Target, a toxin from Novosphingobium (possibly a single domain of it): MRVLEFSRAAVADLARIWRYSSANWGAQQADCYARELRYACRQLADGRKIGRMTIAQDGMFKLRSGAHMIYYRMTTKQVTVIRVLHAKQDVDRHL

Starting binder, a 126-residue nanobody (VHH): EVQLLESGGGLVQAGDSLRLSCAASGRTSSILAMGWFRQAPGKEREFVAAITRFFEITYYADSVKGRFTISRDNAKNTVYLQMNSLKPEDTAIYYCAAARDVGDSGFQSEKDYDYWGQGTQVTVSS

The site is mostly helical. Target Val11, Leu14, Ala15, Trp18 and Ala34 form a hydrophobic surface with Phe6, which lies on a strand. Around it are target Arg8, Arg19, Asp31, Arg35 and Arg38. Numbering is sequential along each chain and follows no antibody scheme. All structures and binding outcomes here are computational predictions, not measurements.

The first candidate carries p.Ile57Phe in CDR2, where the isoleucine touches target Phe6. The edit is predicted to strengthen binding and is carried forward. Phe57 also reaches target Val11 and Leu14, so the larger ring probably covers more hydrophobic surface.

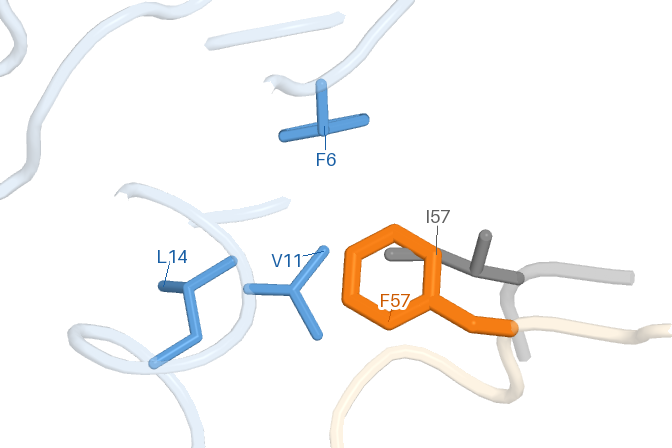
p.Ile57Phe beside target Phe6, Val11 and Leu14, with the old side chain gray, the new one orange and target residues blue. Only one of the repeated predictions is pictured each time, with dashes for its possible hydrogen bonds; the discussion ignores those that don't recur across predictions.

In CDR1, p.Leu32Phe replaces a leucine resting against target Trp18 and Arg19. The result is a large predicted loss relative to the best design so far. Phe32 meets only target Ala15, suggesting that the rigid ring cannot settle where leucine does.

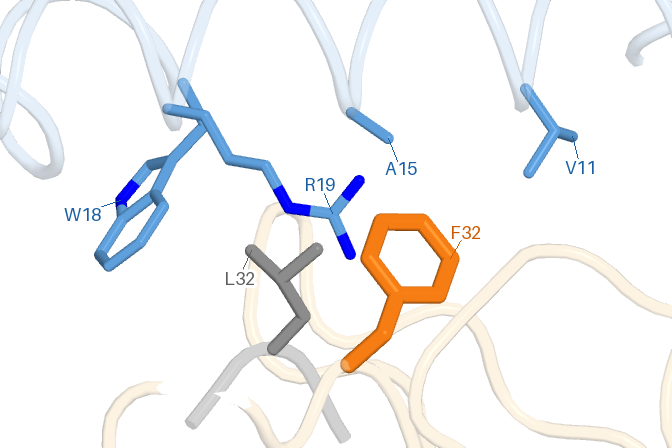
p.Leu32Phe with target Val11, Ala15, Trp18 and Arg19.

Next is p.Phe54Tyr + p.Phe55Glu + p.Arg100Ser. Binder Phe54 covers target Val11, Leu14, Ala15 and Trp18, while Phe55 contacts target Phe6, Leu14, Ala34, Leu37 and Arg38. CDR3 Arg100 makes a backbone hydrogen bond to target Arg19. Predicted binding is sharply reduced, and the binder cannot be placed reliably. Burying a charge at 55 is one plausible cause.

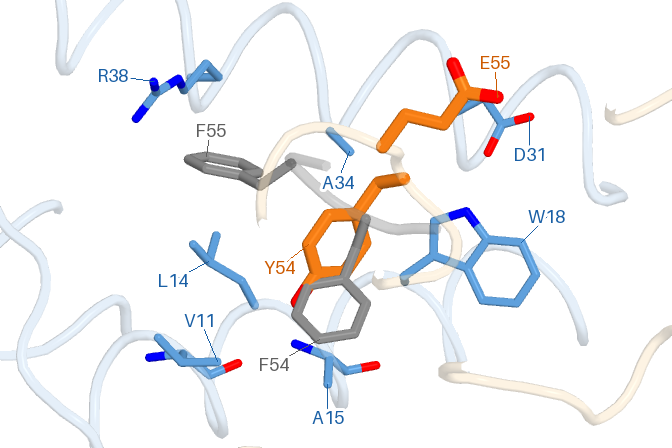
p.Phe54Tyr + p.Phe55Glu with target Leu14, Trp18, Ala34 and Arg38.

The candidate p.Ser30Leu + p.Phe55Thr + p.Phe57Trp alters a serine grazing target Arg19 and both rings that contact target Phe6 and Leu14. It is expected to be a much weaker binder. Its position on the target is uncertain, so contacts offer no explanation.

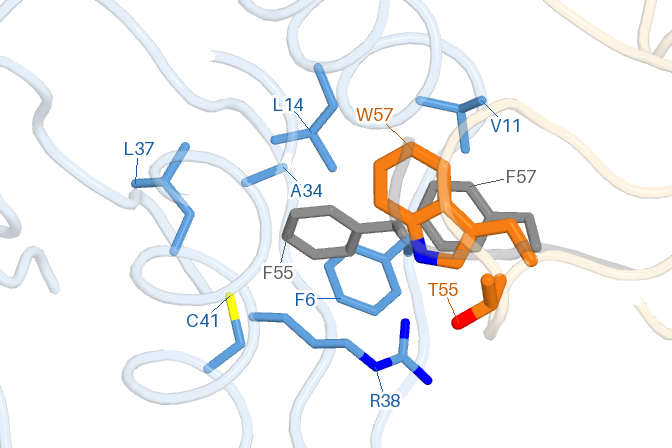
p.Phe55Thr + p.Phe57Trp, laid onto the earlier design's pose, with target Phe6, Leu14 and Arg38.

With p.Phe57Tyr + p.Tyr59Val, the ring on target Phe6, Val11 and Leu14 gains a hydroxyl, and a tyrosine brushing target Val11 shrinks. The pair is predicted to weaken binding greatly. Tyr57 loses target Leu14, binder Phe54 loses target Val11, and Val59 makes no lasting contact. New CDR3 contacts do not compensate, and the hydroxyl may suit this nonpolar patch poorly.

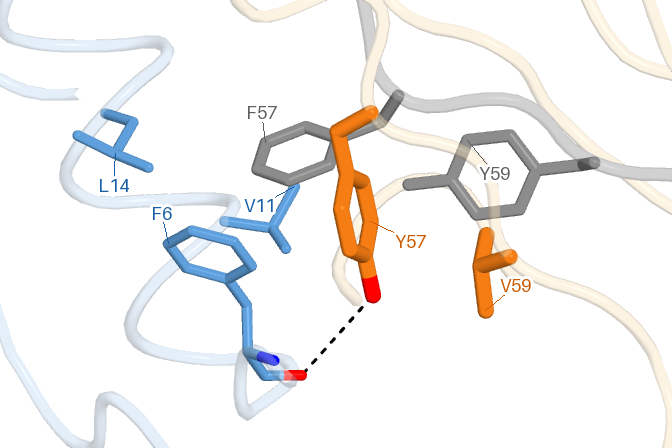
p.Phe57Tyr + p.Tyr59Val with target Phe6, Val11 and Leu14.

The edits p.Leu32Ile + p.Phe55Ile + p.Tyr59Lys change the leucine on target Trp18 and Arg19, the ring spanning target Phe6 to Arg38, and the tyrosine near target Val11. A large predicted loss follows. Ile32 only skims the surface, Ile55 loses target Ala34, Leu37 and the backbone hydrogen bond to Arg38, and Lys59 has no stable partner. Branching close to the backbone may make the isoleucines fit poorly.

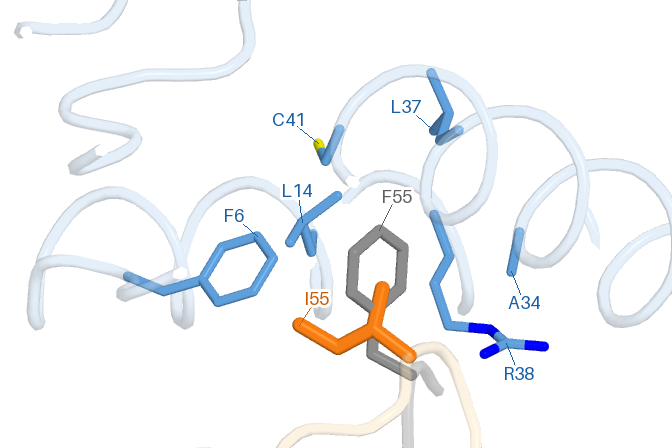
p.Phe55Ile with target Phe6, Leu14, Ala34, Leu37 and Arg38.

On its own, p.Phe54Trp enlarges the ring over target Val11, Leu14, Ala15 and Trp18. Predicted binding is greatly reduced. Trp54 loses target Val11 and neighboring Phe55 loses target Ala34, which suggests that the indole crowds the loop.

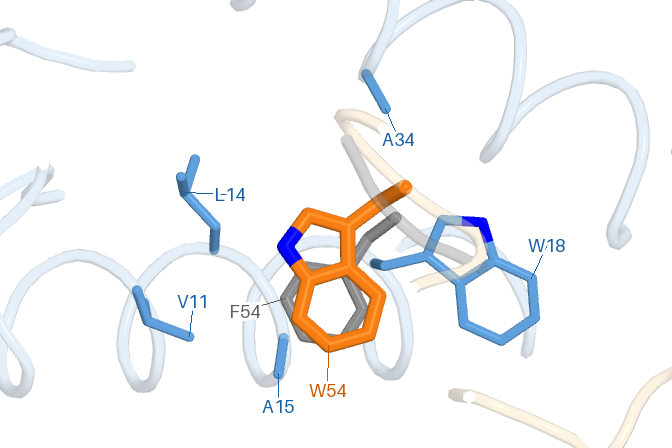
p.Phe54Trp with target Val11, Leu14, Ala15, Trp18 and Ala34.

The candidate p.Phe54Pro + p.Gly106Leu changes the same ring and a CDR3 glycine with no persistent target contact. It gives a large predicted gain and becomes the best design so far. Pro54 sits against target Leu14, Trp18 and Ala34, and Leu106 reaches target Arg8, Val11 and Ala12. Proline may stiffen CDR2 while leucine adds nonpolar contact, but their contributions cannot be separated.

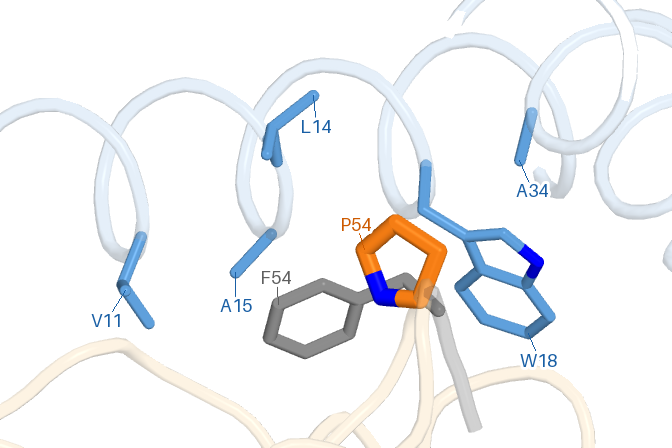
p.Phe54Pro with target Val11, Leu14, Ala15, Trp18 and Ala34.

On this background, p.Leu32Arg + p.Pro54Gly + p.Asp101Thr replaces two residues touching target Trp18 and an aspartate salt-bridged to target Arg19. A much weaker binder is expected, with no dependable binding geometry. Removing the acid while adding a positive charge near Arg19 is a possible cause, as is a looser CDR2.

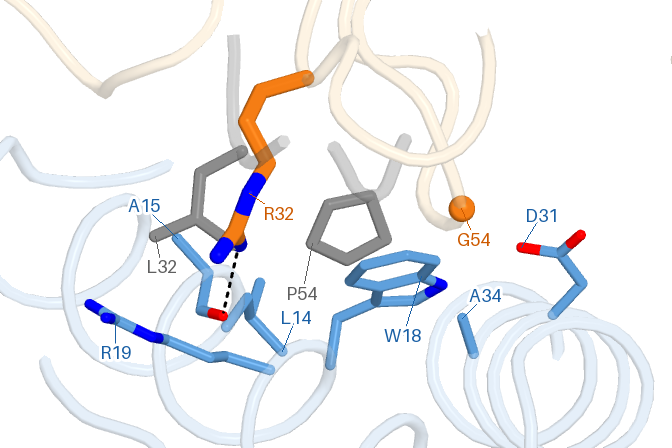
p.Leu32Arg + p.Pro54Gly with target Leu14, Ala15, Trp18 and Arg19.

In p.Pro54Asp + p.Phe57Pro, the outgoing proline contacts target Leu14, Trp18 and Ala34, and the outgoing ring contacts target Phe6, Val11 and Leu14. Predicted binding falls steeply, and the arrangement of the complex is unresolved. Aspartate may be costly to bury, and proline at 57 may distort the loop.

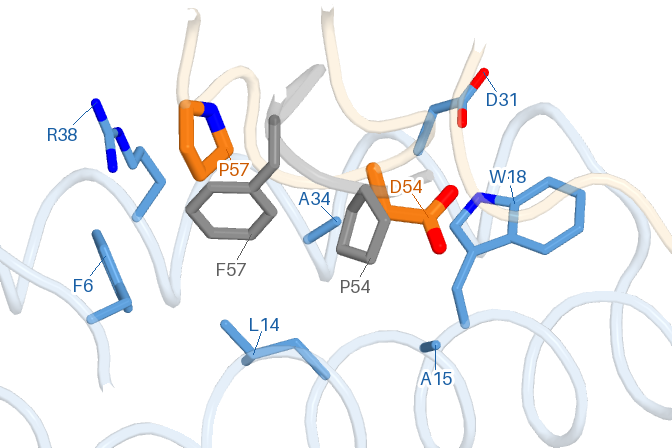
p.Pro54Asp + p.Phe57Pro with target Phe6, Leu14, Trp18 and Ala34.

The single edit p.Phe57Leu again replaces the ring on target Phe6, Val11 and Leu14. It is predicted to weaken binding. Leu57 keeps only Phe6, binder Leu32 loses target Trp18, and Pro54 loses target Ala34. The smaller side chain probably leaves the patch underfilled in this setting.

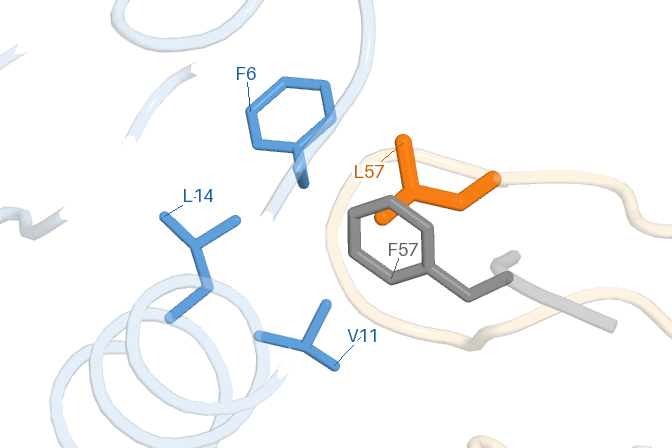
p.Phe57Leu with target Phe6, Val11 and Leu14.

That edit returns in p.Phe55Ala + p.Phe57Leu + p.Asp101Glu, which also changes the ring on target Phe6, Leu14, Ala34, Leu37 and Arg38 and the acid paired with target Arg19. Predicted binding is improved, and all three edits are carried forward. Ala55 touches target Ala34 and forms a backbone hydrogen bond to target Arg38, Leu57 meets target Phe6 and Arg38, and Glu101 keeps the salt bridge. Binder Glu56 gains a salt bridge to target Arg35 and a backbone hydrogen bond to Arg38. A slimmer CDR2 may sit closer to these arginines, which would explain why leucine's effect depends on its companions.

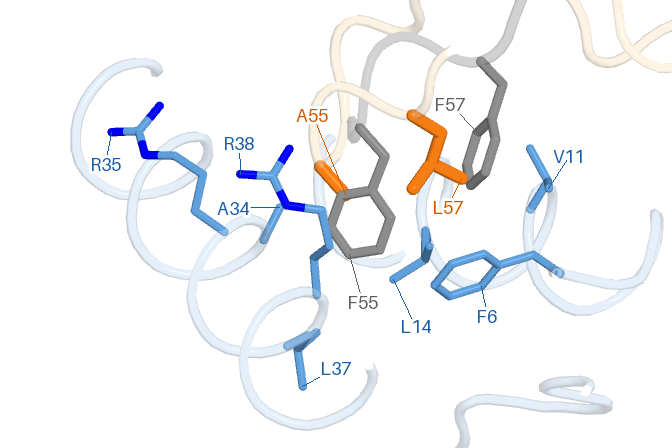
p.Phe55Ala + p.Phe57Leu with target Phe6, Ala34, Arg35 and Arg38.

Within CDR3, p.Gly103Pro + p.Leu106Phe replaces a glycine whose backbone hydrogen-bonds to target Arg8 and a leucine against target Arg8 and Val11. The outcome is a predicted loss. Phe106 adds target Ser7, but Pro103 lacks the hydrogen bond and binder Glu101 loses its salt bridge to target Arg19. Either edit could be shifting the loop.

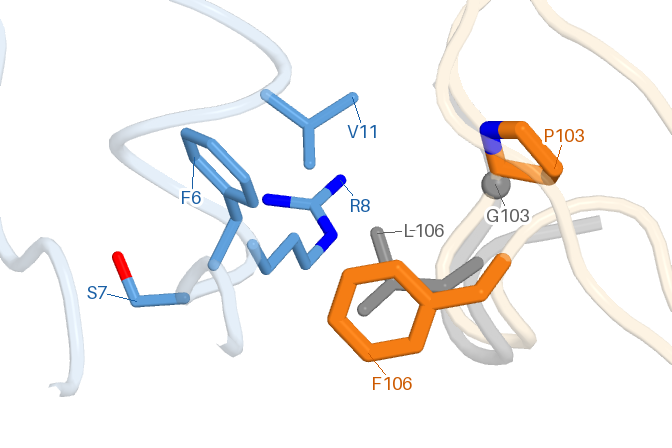
p.Gly103Pro + p.Leu106Phe with target Phe6, Ser7, Arg8 and Val11.

The set p.Glu56Asp + p.Leu57Ile + p.Arg100Pro alters the acid bridging target Arg35 and Arg38, the leucine on target Phe6 and Arg38, and the residue hydrogen-bonded to target Arg19. This candidate is expected to be a weaker binder. The backbone hydrogen bonds survive, but Asp56 loses both salt bridges and Ile57 touches only Phe6. Aspartate may be too short to reach the arginines.

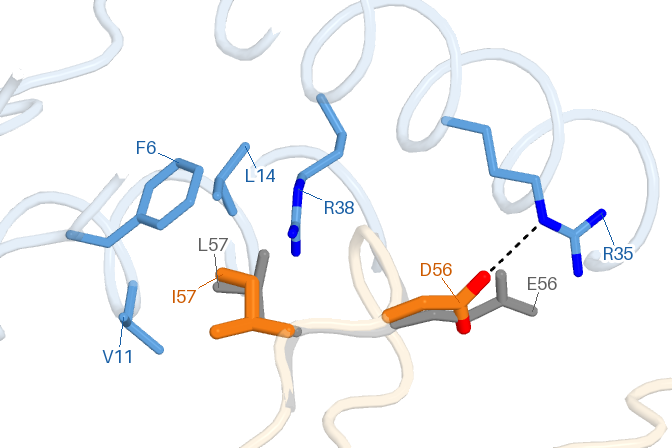
p.Glu56Asp + p.Leu57Ile with target Phe6, Arg35 and Arg38.

Next, p.Leu57Asn + p.Glu101Asp changes the leucine against target Phe6 and Arg38 and shortens the acid paired with target Arg19. Predicted binding is strongly reduced, and no trustworthy placement emerges. Since aspartate at 101 forms the salt bridge in earlier designs, a polar amide against Phe6 is the likelier cause.

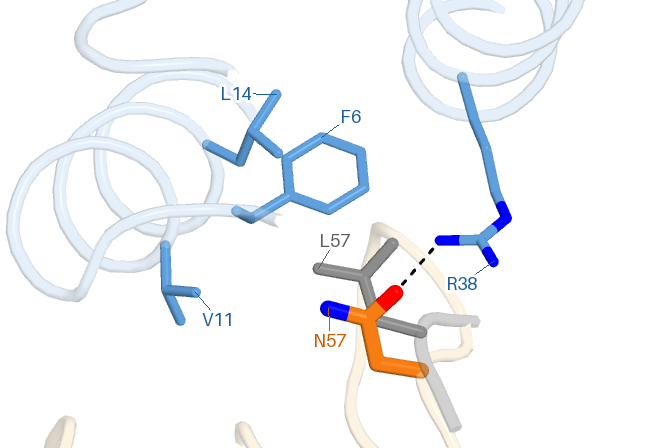
p.Leu57Asn with target Phe6, Val11, Leu14 and Arg38.

The candidate p.Leu32Arg + p.Ala55Leu + p.Val102Thr edits a leucine on target Ala15, the alanine by target Ala34 and Arg38, and a valine against target Arg8, Val11 and Ala12. It shows a large predicted loss, and its orientation is ill defined. Added polarity at 32 and 102 or added bulk at 55 could be responsible.

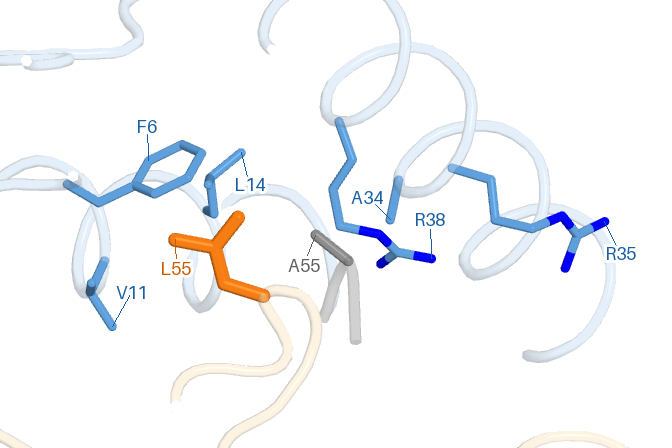
p.Ala55Leu with target Leu14, Ala34, Arg35 and Arg38.

With p.Pro54Phe + p.Glu101Asp + p.Leu106Gly, three positions regain their starting residues. Beforehand, the proline touches target Leu14, Ala15 and Trp18, the glutamate pairs with target Arg19, and the leucine meets target Arg8 and Val11. The reversion is predicted to weaken binding substantially. Phe54 adds Val11 and Asp101 keeps the salt bridge, but Gly106 only grazes Arg8 and binder Glu56 loses its bonds to target Arg38. This supports the value of Pro54 and Leu106 together, without isolating either.

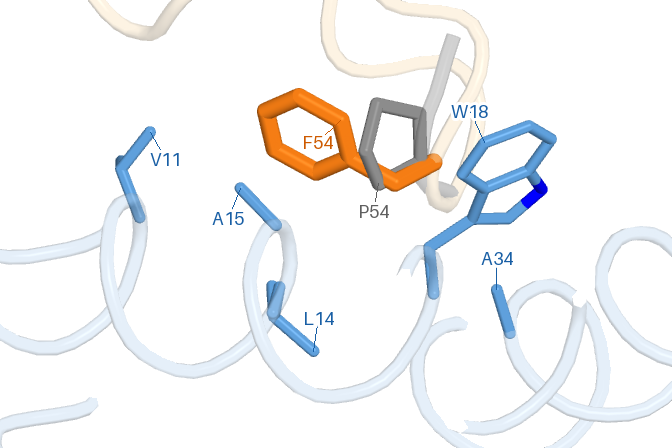
p.Pro54Phe with target Val11, Leu14, Ala15, Trp18 and Ala34.

The edits p.Glu56Gln + p.Glu101Asp change the acid bridging target Arg35 and Arg38 and the one bridging target Arg19. Predicted binding is reduced. Asp101 still pairs with Arg19, whereas Gln56 retains only the backbone hydrogen bond to Arg38. The missing charge at 56 is the likely reason.

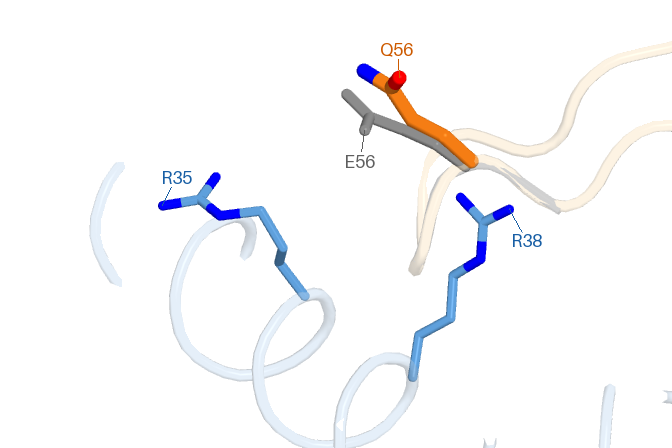
p.Glu56Gln with target Arg35 and Arg38.

The overall best design is the candidate that adds p.Phe55Ala + p.Phe57Leu + p.Asp101Glu. Relative to the start it carries p.Phe54Pro + p.Phe55Ala + p.Ile57Leu + p.Asp101Glu + p.Gly106Leu. It is expected to be a much stronger binder, and its interface is modelled with confidence.

Final sequence: EVQLLESGGGLVQAGDSLRLSCAASGRTSSILAMGWFRQAPGKEREFVAAITRPAELTYYADSVKGRFTISRDNAKNTVYLQMNSLKPEDTAIYYCAAAREVGDSLFQSEKDYDYWGQGTQVTVSS

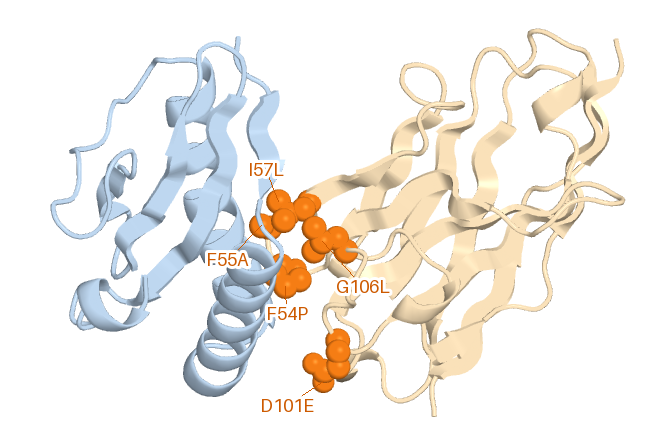
The final complex, with the target pale blue, the binder pale orange and side chains that differ from the start as orange spheres.

Against this target, the predictions favor compact nonpolar side chains on the hydrophobic surface and acids facing the surrounding arginines. In the binder, Pro54 covers target Leu14, Ala15 and Trp18, with Leu32 also on Ala15. Ala55 and Leu57 work in combination against target Ala34, Phe6 and Arg38, although phenylalanine is preferred at 57 while 55 remains aromatic. Binder Val102 and Leu106 cover target Arg8 and Val11.

Position 56 appears to need both the charge and the length of glutamate to engage target Arg35 and Arg38, while either acid at 101 can pair with target Arg19. Binder Arg53 with target Asp31, and binder Asp104 with target Arg8, supply further salt bridges, though neither position is varied. The predictions disfavor phenylalanine at 32 and tryptophan at 54. On the less direct evidence of combined edits, they also disfavor polar or charged side chains at 32, 54, 55 and 57, and proline in place of Gly103.